# Nanobody design against a very short patch repair endonuclease

Target, the very short patch repair endonuclease of a Chloroflexota bacterium: MSSVKSRDTTPELSVRSAIHRMGFRYSLHDRGLAGTPDIVLNRLRKVIFVNGCFWHQHTDCAAADRPKSNREFWDNKLDENIHRDQRNLEILLSDGWDALTVWECEIGNKDKLATKLLGFIDARQELD

Starting nanobody (VHH): EVQLVESGGGLVQAGGSLRLSCVASGIDIEDYLLAWYRQPPGNERDWVATIFYDVTLYADSVKGRFTVSRDNAKNTLYLQMNSLEPEDTATYYCWDGYNEIWGQGTLVTVSS

Backbone model:
Amino acid sequence: MSSVKSRDTTPELSVRSAIHRMGFRYSLHDRGLAGTPDIVLNRLRKVIFVNGCFWHQHTDCAAADRPKSNREFWDNKLDENIHRDQRNLEILLSDGWDALTVWECEIGNKDKLATKLLGFIDARQELD
Amino acid sequence: EVQLVESGGGLVQAGGSLRLSCVASGIDIEDYLLAWYRQPPGNERDWVATIFYDVTLYADSVKGRFTVSRDNAKNTLYLQMNSLEPEDTATYYCWDGYNEIWGQGTLVTVSS
């Protein structure tokens, strides 16, 4: 058994490791793109956002449950994030980028992550 | 340094089975994307199957008949081919997405 186990506990590191093992080169946090995507696949013109479920309000996710106290503050803040994410996605799509959101809660299962990435990145089409 | 060597091809009658092997050296295949492709005579190379972690994908033409798997202890990728048809006749290649390396191929001929 190699020493490789789930040491990469941050969601972003897990997604980067998977992309690397699929054989794709990537850039990180490109500030020239709307929303500063966490991972940029330049050759494929694809981006990946690795989102926290609470801050970005993952639909139907318990980790996205809003605080009961100070509700006006939290609703305004979290709704603003949702709207900003939507605007950023629209800009990226209009500029010819394809975008995937990977949620923190999806990353703990390698097979779920792999299924999502394989569905987004059609490796058979991008063999150089 | 990295090599992929396919074996297990041959002549088989329609309805038969073969298991192809792809032995890797120079890499540990456990968590890397690996795939099988095939090139029918006079045609382009077609995707057959992919494995990444424990997730497998198959071309519609082989779904239900072919199974990709790996044995990490032997550093070997397998393609189990059942219910073979003459249209499955091709040179079969394994492919390593990380290093972008192909094996030399193994010929499968399915006679009617």
């Amino acid at each position: 058994m190699s020493s490789v186990k789930s040491r990469d506990t941050t969601p972003e590191l897990s997604v980067r490791s998977a992309i690397h093992r699929m054989g794709f080169r990537y850039s990180l946090h490109d500030r020239g793109l709307a929303g500063t995507p966490d991972i940029v696949l330049n050759r494929l013109r694809k981006v990946i956002f690795v989102n926290g479920c609470f801050w970005h309000q993952h639909t139907d996710c318990a980790a996205a449950d809003r605080p009961k106290s100070n509700r006006e503050f939290w609703d305004n803040k979290l709704d603003e994030n949702i709207h900003r994410d939507q605007r950023n996605l629209e800009i990226l799509l209009s500029d010819g980028w394809d975008a995937l959101t990977v949620w923190e809660c999806e990353i703990g299962n390698k097979d779920k992550l792999a299924t999502k990435l394989l569905g987004f990145i059609d490796a058979r089409q991008e063999l150089d | 340094e990295v090599q992929l060597v396919e074996s297990g091809g041959g002549l088989v009658q329609a309805g038969g089975s073969l298991r192809l092997s792809c032995v890797a050296s120079g890499i540990d295949i456990e968590d890397y994307l690996l795939a099988w492709y095939r090139q029918p005579p006079g045609n382009e190379r077609d995707w057959v199957a992919t494995i990444f972690y424990d997730v497998t994908l198959y071309a519609d033409s082989v779904k239900g008949r072919f199974t990709v798997s790996r044995d990490n202890a032997k550093n070997t990728l397998y393609l189990q081919m059942n219910s073979l048809e003459p249209e499955d006749t091709a040179t079969y290649y394994c492919w390593d997405g990380y290093n972008e390396i192909w094996g030399q191929g193994t010929l499968v001929t399915v006679s009617s």

The site spanned two stretches of the target. One comprised the helical residues Ala18, His20, Arg21 and Met22, followed by Gly23 and Phe24 in a loop. The other supplied Lys110, Asp111, Ala114, Thr115, Leu118, Ala123, Arg124 and Leu127, all in helices. Numbering is sequential along each chain and follows no antibody scheme.

In the starting model, the nanobody's CDR1 lay against target Arg21 and Met22, CDR2 bridged the two stretches, and CDR3 reached His20 and Gly23. Framework side chains met target Arg124 and Leu127. All structures and binding outcomes here were computed, and none was measured in an experiment. Each trial made one change to the parent sequence, meaning the best design up to that point.

## CDR1 and the base of CDR3

In trial 1, Leu33Gln underperformed the parent sequence in silico. Leu33 in CDR1 had rested against target Met22 and shared a backbone-to-backbone hydrogen bond with Arg21. With glutamine, the nanobody could not be placed reliably, so there were no new contacts to compare. A polar amide was plausibly a poor partner for the nonpolar methionine, and Leu33 stayed.

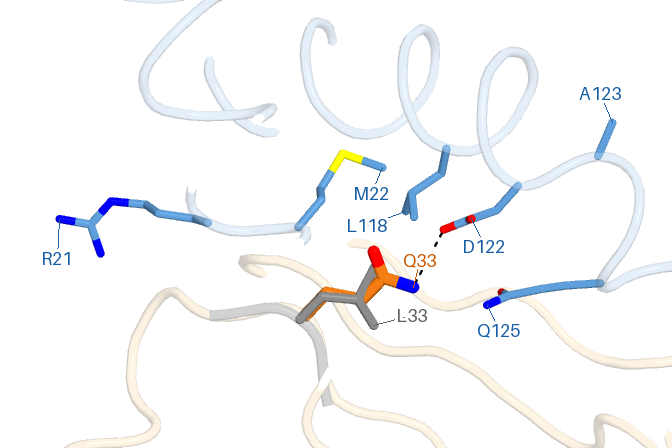
Leu33Gln near target Arg21, Met22 and Leu118, with the old side chain in gray, the new one in orange and target residues in blue. The close-ups each come from a single predicted structure, whose polar contacts are dashed; some don't hold up in repeat predictions, and the text doesn't count them.

Trial 2, Trp95Phe, left predicted binding about the same. Trp95, at the base of CDR3, had no consistent contact with the target, whereas the smaller phenylalanine ring met target Leu127. This nonpolar contact brought no clear advantage, and the change was not kept.

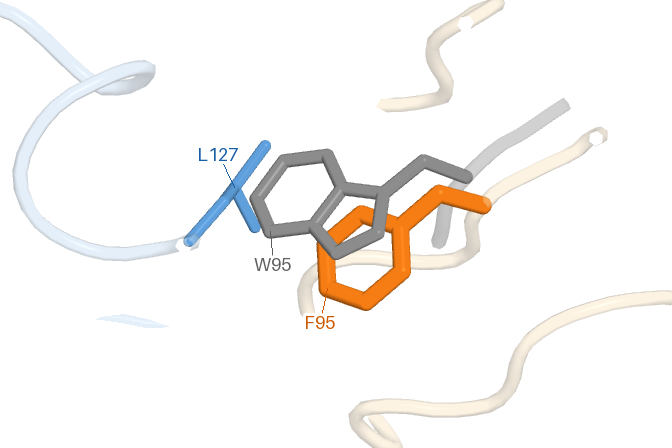
Trp95Phe shown with target Leu127.

## Around target Met22

The predicted effect of Phe52Tyr in trial 3 was strongly negative. Phe52 in CDR2 had nestled among target Ala18, Arg21, Met22, Ala114 and Leu118, touching both stretches of the site. The tyrosine variant gave no trustworthy binding arrangement. Tyrosine adds only a hydroxyl, which suggests that this largely nonpolar patch lacked either room or a hydrogen-bond partner for it. Phe52 was retained.

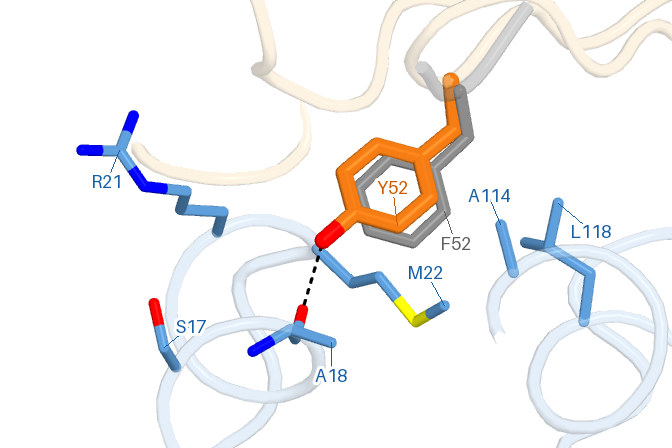
Phe52Tyr among target Ala18, Arg21, Met22, Ala114 and Leu118.

With Gly97Asn, in trial 4, the nanobody was predicted to bind more tightly. Gly97 in CDR3 had only grazed target Met22 and Gly23, while asparagine formed a hydrogen bond to the Met22 backbone. Where a helix gives way to a loop, backbone groups are often free to pair with an amide side chain, and such pairing probably explains the gain. Asn97 became part of the parent sequence.

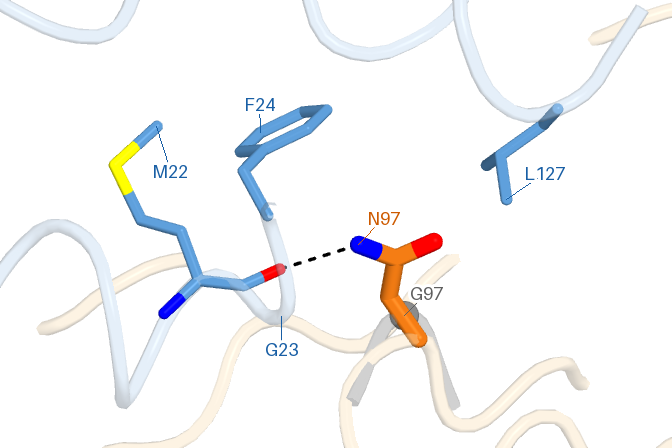
Gly97Asn beside target Met22, Gly23 and Phe24.

## Near the charged target residues Arg21, Lys110 and Asp111

Trial 5 introduced Tyr53Trp, with an essentially neutral predicted effect. In the updated parent sequence, Tyr53 of CDR2 leaned on target Lys110. Tryptophan touched Ala18 and Ala114 as well, and binder Val55 picked up a contact with target Thr115. Covering more surface did not translate into a better design, so Tyr53 stayed.

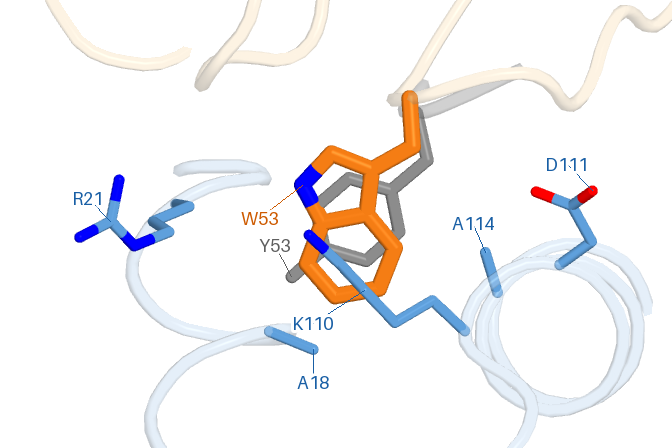
Tyr53Trp with target Ala18, Lys110 and Ala114.

A large predicted loss followed Val55Tyr in trial 6. Val55 in CDR2 had fitted against target Asp111, Ala114 and Leu118. Tyrosine kept Leu118 but exchanged the others for Thr115, and binder Leu57 lost its own contact with Leu118. New contacts elsewhere did not compensate: binder Leu33 touched target Leu127, binder Tyr37 hydrogen-bonded to that residue's backbone, and binder Asp54 met target Asp111. The ring may have been too bulky for CDR2 to sit as before, and the change was dropped.

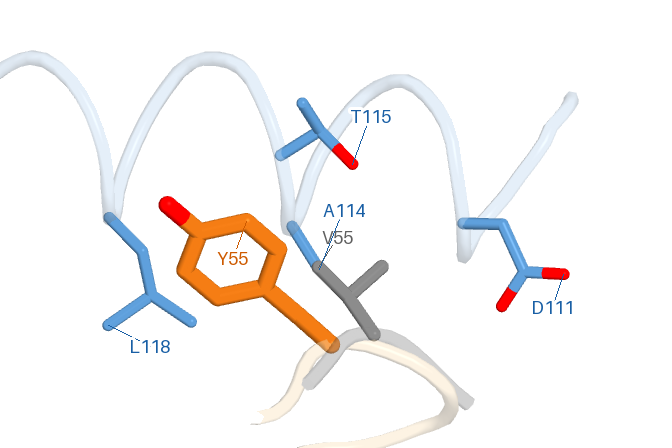
Val55Tyr facing target Asp111, Ala114, Thr115 and Leu118.

Tyr53Glu, in trial 7, roughly matched the parent sequence in silico. The tyrosine's contact with target Lys110 gave way to a salt bridge between glutamate and target Arg21. A negative charge suits these basic neighbours, but the lost contact and the cost of stripping water from charged groups may have offset the benefit. The change was not adopted.

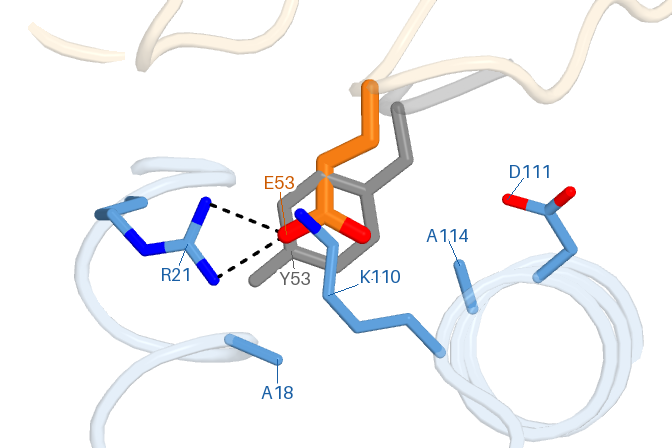
Tyr53Glu with target Arg21, Lys110 and Asp111.

Trial 8, Asp31Gly, produced neither a predicted gain nor a loss. Asp31 in CDR1 had formed a salt bridge with target Arg21 in the starting model, but in the current parent sequence it only brushed that residue, as did glycine. The acidic side chain apparently contributed little by this stage. The parent sequence kept Asp31.

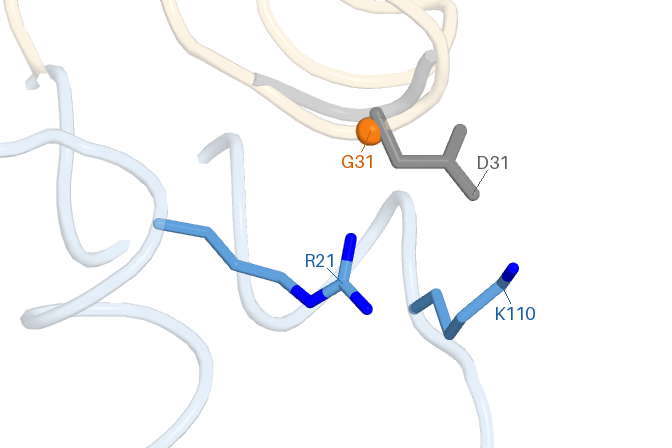
Asp31Gly near target Arg21 and Lys110.

The Tyr53Arg variant of trial 9 was expected to be a much weaker binder. Arginine touched target Ala18 in place of Lys110, a swap that hardly explains so large an effect. Charge is a likelier cause: aromatic and acidic side chains had been tolerated here, whereas arginine brought a positive charge near target Arg21 and Lys110. It was discarded.

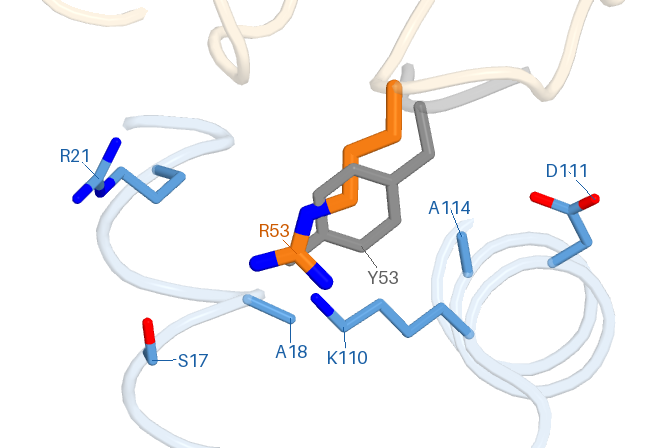
Tyr53Arg with target Ala18, Arg21 and Lys110.

## The CDR3 aromatics

In trial 10, Trp95Met made no appreciable difference to predicted binding. Binder Trp95 by now lay against target Leu127, and methionine did the same. Binder Leu33 also reached Leu127, and binder Val55 reached target Thr115. Together with the phenylalanine result, this suggested that position 95 accepts various large nonpolar side chains. Trp95 remained.

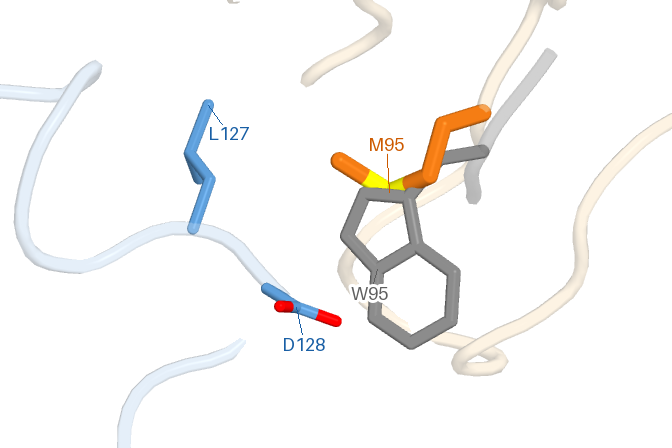
Trp95Met beside target Leu127 and Asp128.

Tyr98Phe performed on a par with the parent sequence in silico in trial 11. Both rings lay against target His20 and Gly23, so the ring appeared sufficient to hold these contacts without the hydroxyl. With nothing gained, Tyr98 was kept.

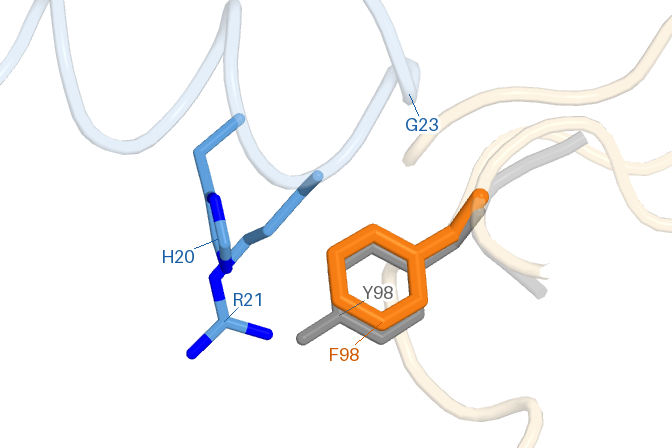
Tyr98Phe with target His20, Arg21 and Gly23.

## CDR2 around target Leu118

Trial 12, Phe52Ser, gave a design predicted to bind far more weakly. The phenylalanine had reached from target Ala18, Arg21 and Met22 across to Ala114 and Leu118, and with serine no dependable model of the complex emerged. A small polar side chain presumably could not cover that hydrophobic surface. The change was rejected.

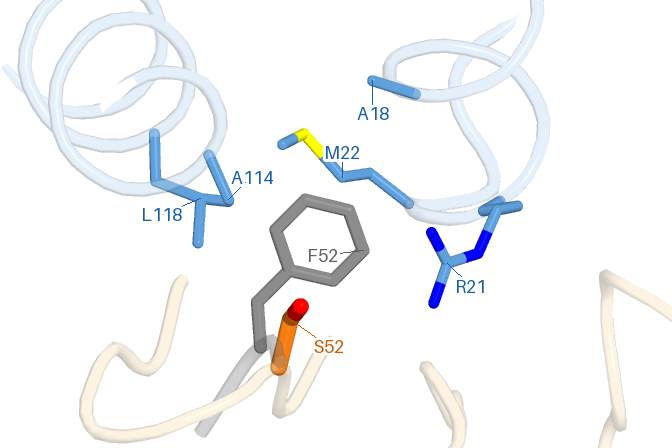
Phe52Ser among target Ala18, Arg21, Met22, Ala114 and Leu118.

Leu57Val outperformed the parent sequence in silico in trial 13. At this CDR2 position, leucine and valine both touched target Leu118, so the contacts do not explain the result. The shorter side chain may simply have fitted more comfortably while remaining nonpolar. Val57 was carried forward alongside Asn97.

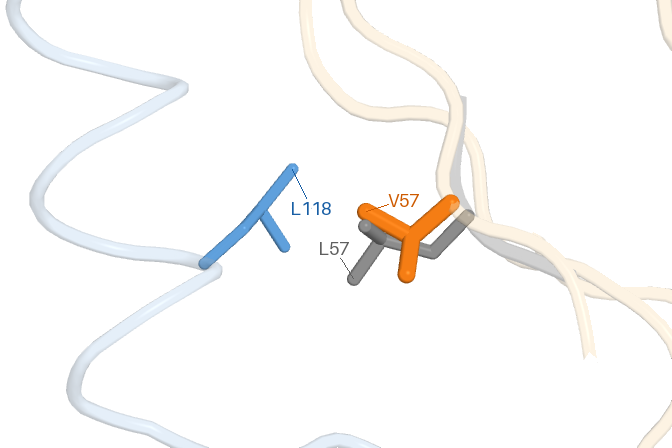
Leu57Val next to target Leu118.

For Val55Gln, in trial 14, the predicted effect was negative. Glutamine preserved valine's contacts with target Asp111 and Ala114 and added hydrogen bonds to Asp111 and Thr115, but it lost Leu118. Hydrogen bonds at a surface compete with water, and these seemed a poor trade for the close fit of a compact hydrophobic residue. Val55 stayed.

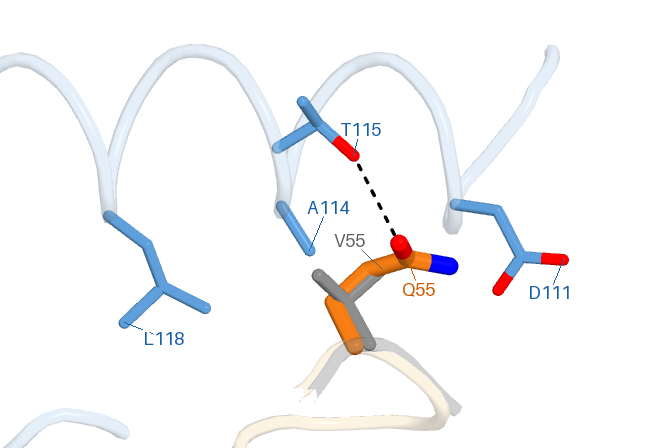
Val55Gln facing target Asp111, Ala114, Thr115 and Leu118.

Phe52Val brought a predicted loss in trial 15. Valine still touched target Arg21, Met22 and Leu118 but no longer reached Ala18 or Ala114. Binder Val55 also lost target Ala114 and Leu118, and binder Tyr98 lost a hydrogen bond that it made to target His20 in the parent sequence. In exchange, binder Tyr32 touched and hydrogen-bonded to His20, and binder Tyr53 met target Ala18. Valine seemed to offer suitable chemistry but too little bulk, and Phe52 was kept.

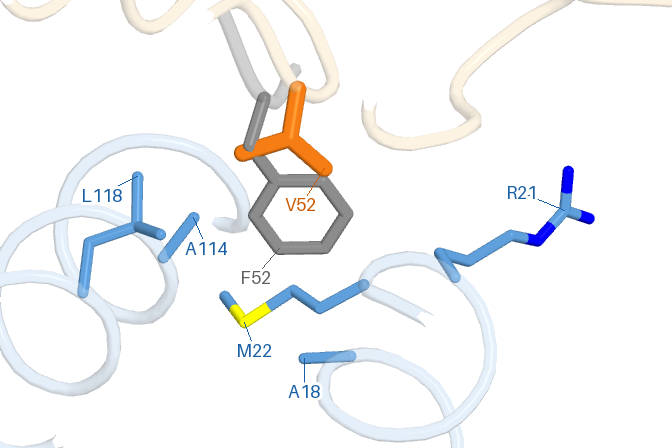
Phe52Val among target Ala18, Arg21, Met22, Ala114 and Leu118.

Trial 16 applied Val55Tyr to the parent sequence that now carried Val57, and it underperformed by a wide margin in silico. As before, tyrosine touched target Thr115 and Leu118 while giving up Asp111 and Ala114. An added contact between binder Trp95 and target Leu127 did not rescue it. Shortening the nearby binder residue 57 had apparently not made room for the ring, and the change was dropped.

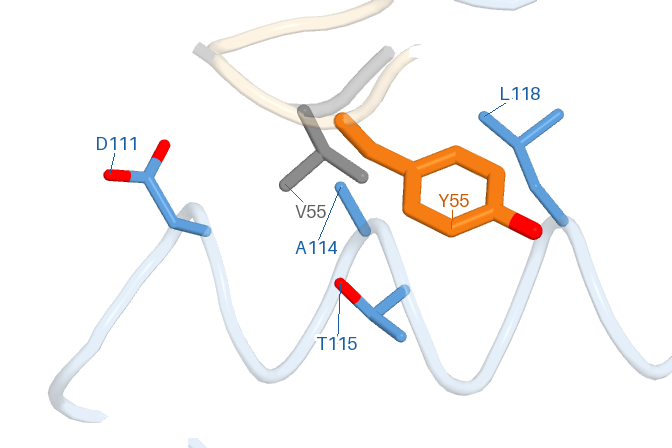
Val55Tyr with target Asp111, Ala114, Thr115 and Leu118.

## The whole interface

The best design overall carried Gly97Asn/Leu57Val: EVQLVESGGGLVQAGGSLRLSCVASGIDIEDYLLAWYRQPPGNERDWVATIFYDVTVYADSVKGRFTVSRDNAKNTLYLQMNSLEPEDTATYYCWDNYNEIWGQGTLVTVSS

It was expected to be a much stronger binder than the starting nanobody, although confidence in its modelled interface was moderate.

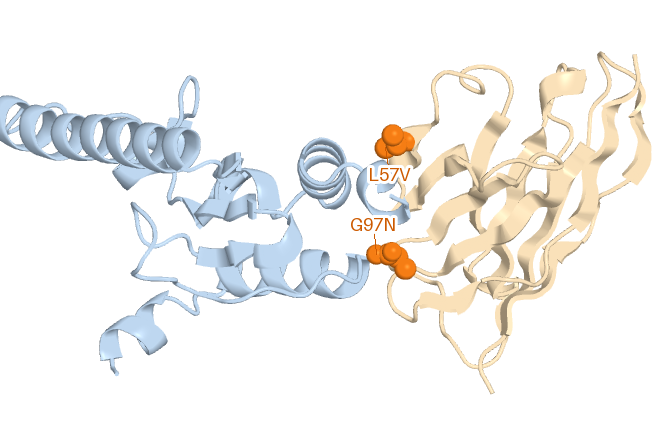
The final complex, with the target in pale blue, the nanobody in pale orange and the Gly97Asn/Leu57Val side chains as orange spheres.

The predictions favored a closely fitted, hydrophobic CDR2 over target Ala18, Met22, Ala114 and Leu118. Binder position 52 did best with phenylalanine, since valine fell short and the hydroxyl-bearing tyrosine and serine fared far worse than their parent sequences. Positions 55 and 57 favored compact valine. Beside target Met22, leucine was preferred to glutamine at binder position 33, and position 97 benefited from an asparagine able to hydrogen-bond to the target backbone.

Other binder positions were more permissive. Position 31 tolerated glycine, 95 tolerated phenylalanine or methionine, 98 tolerated phenylalanine, and 53 tolerated tryptophan or glutamate. The predictions argued against arginine at 53 near the target's basic residues, polar replacements at 33 and 52, and longer or bulkier side chains such as glutamine and tyrosine at 55, even when these made new contacts.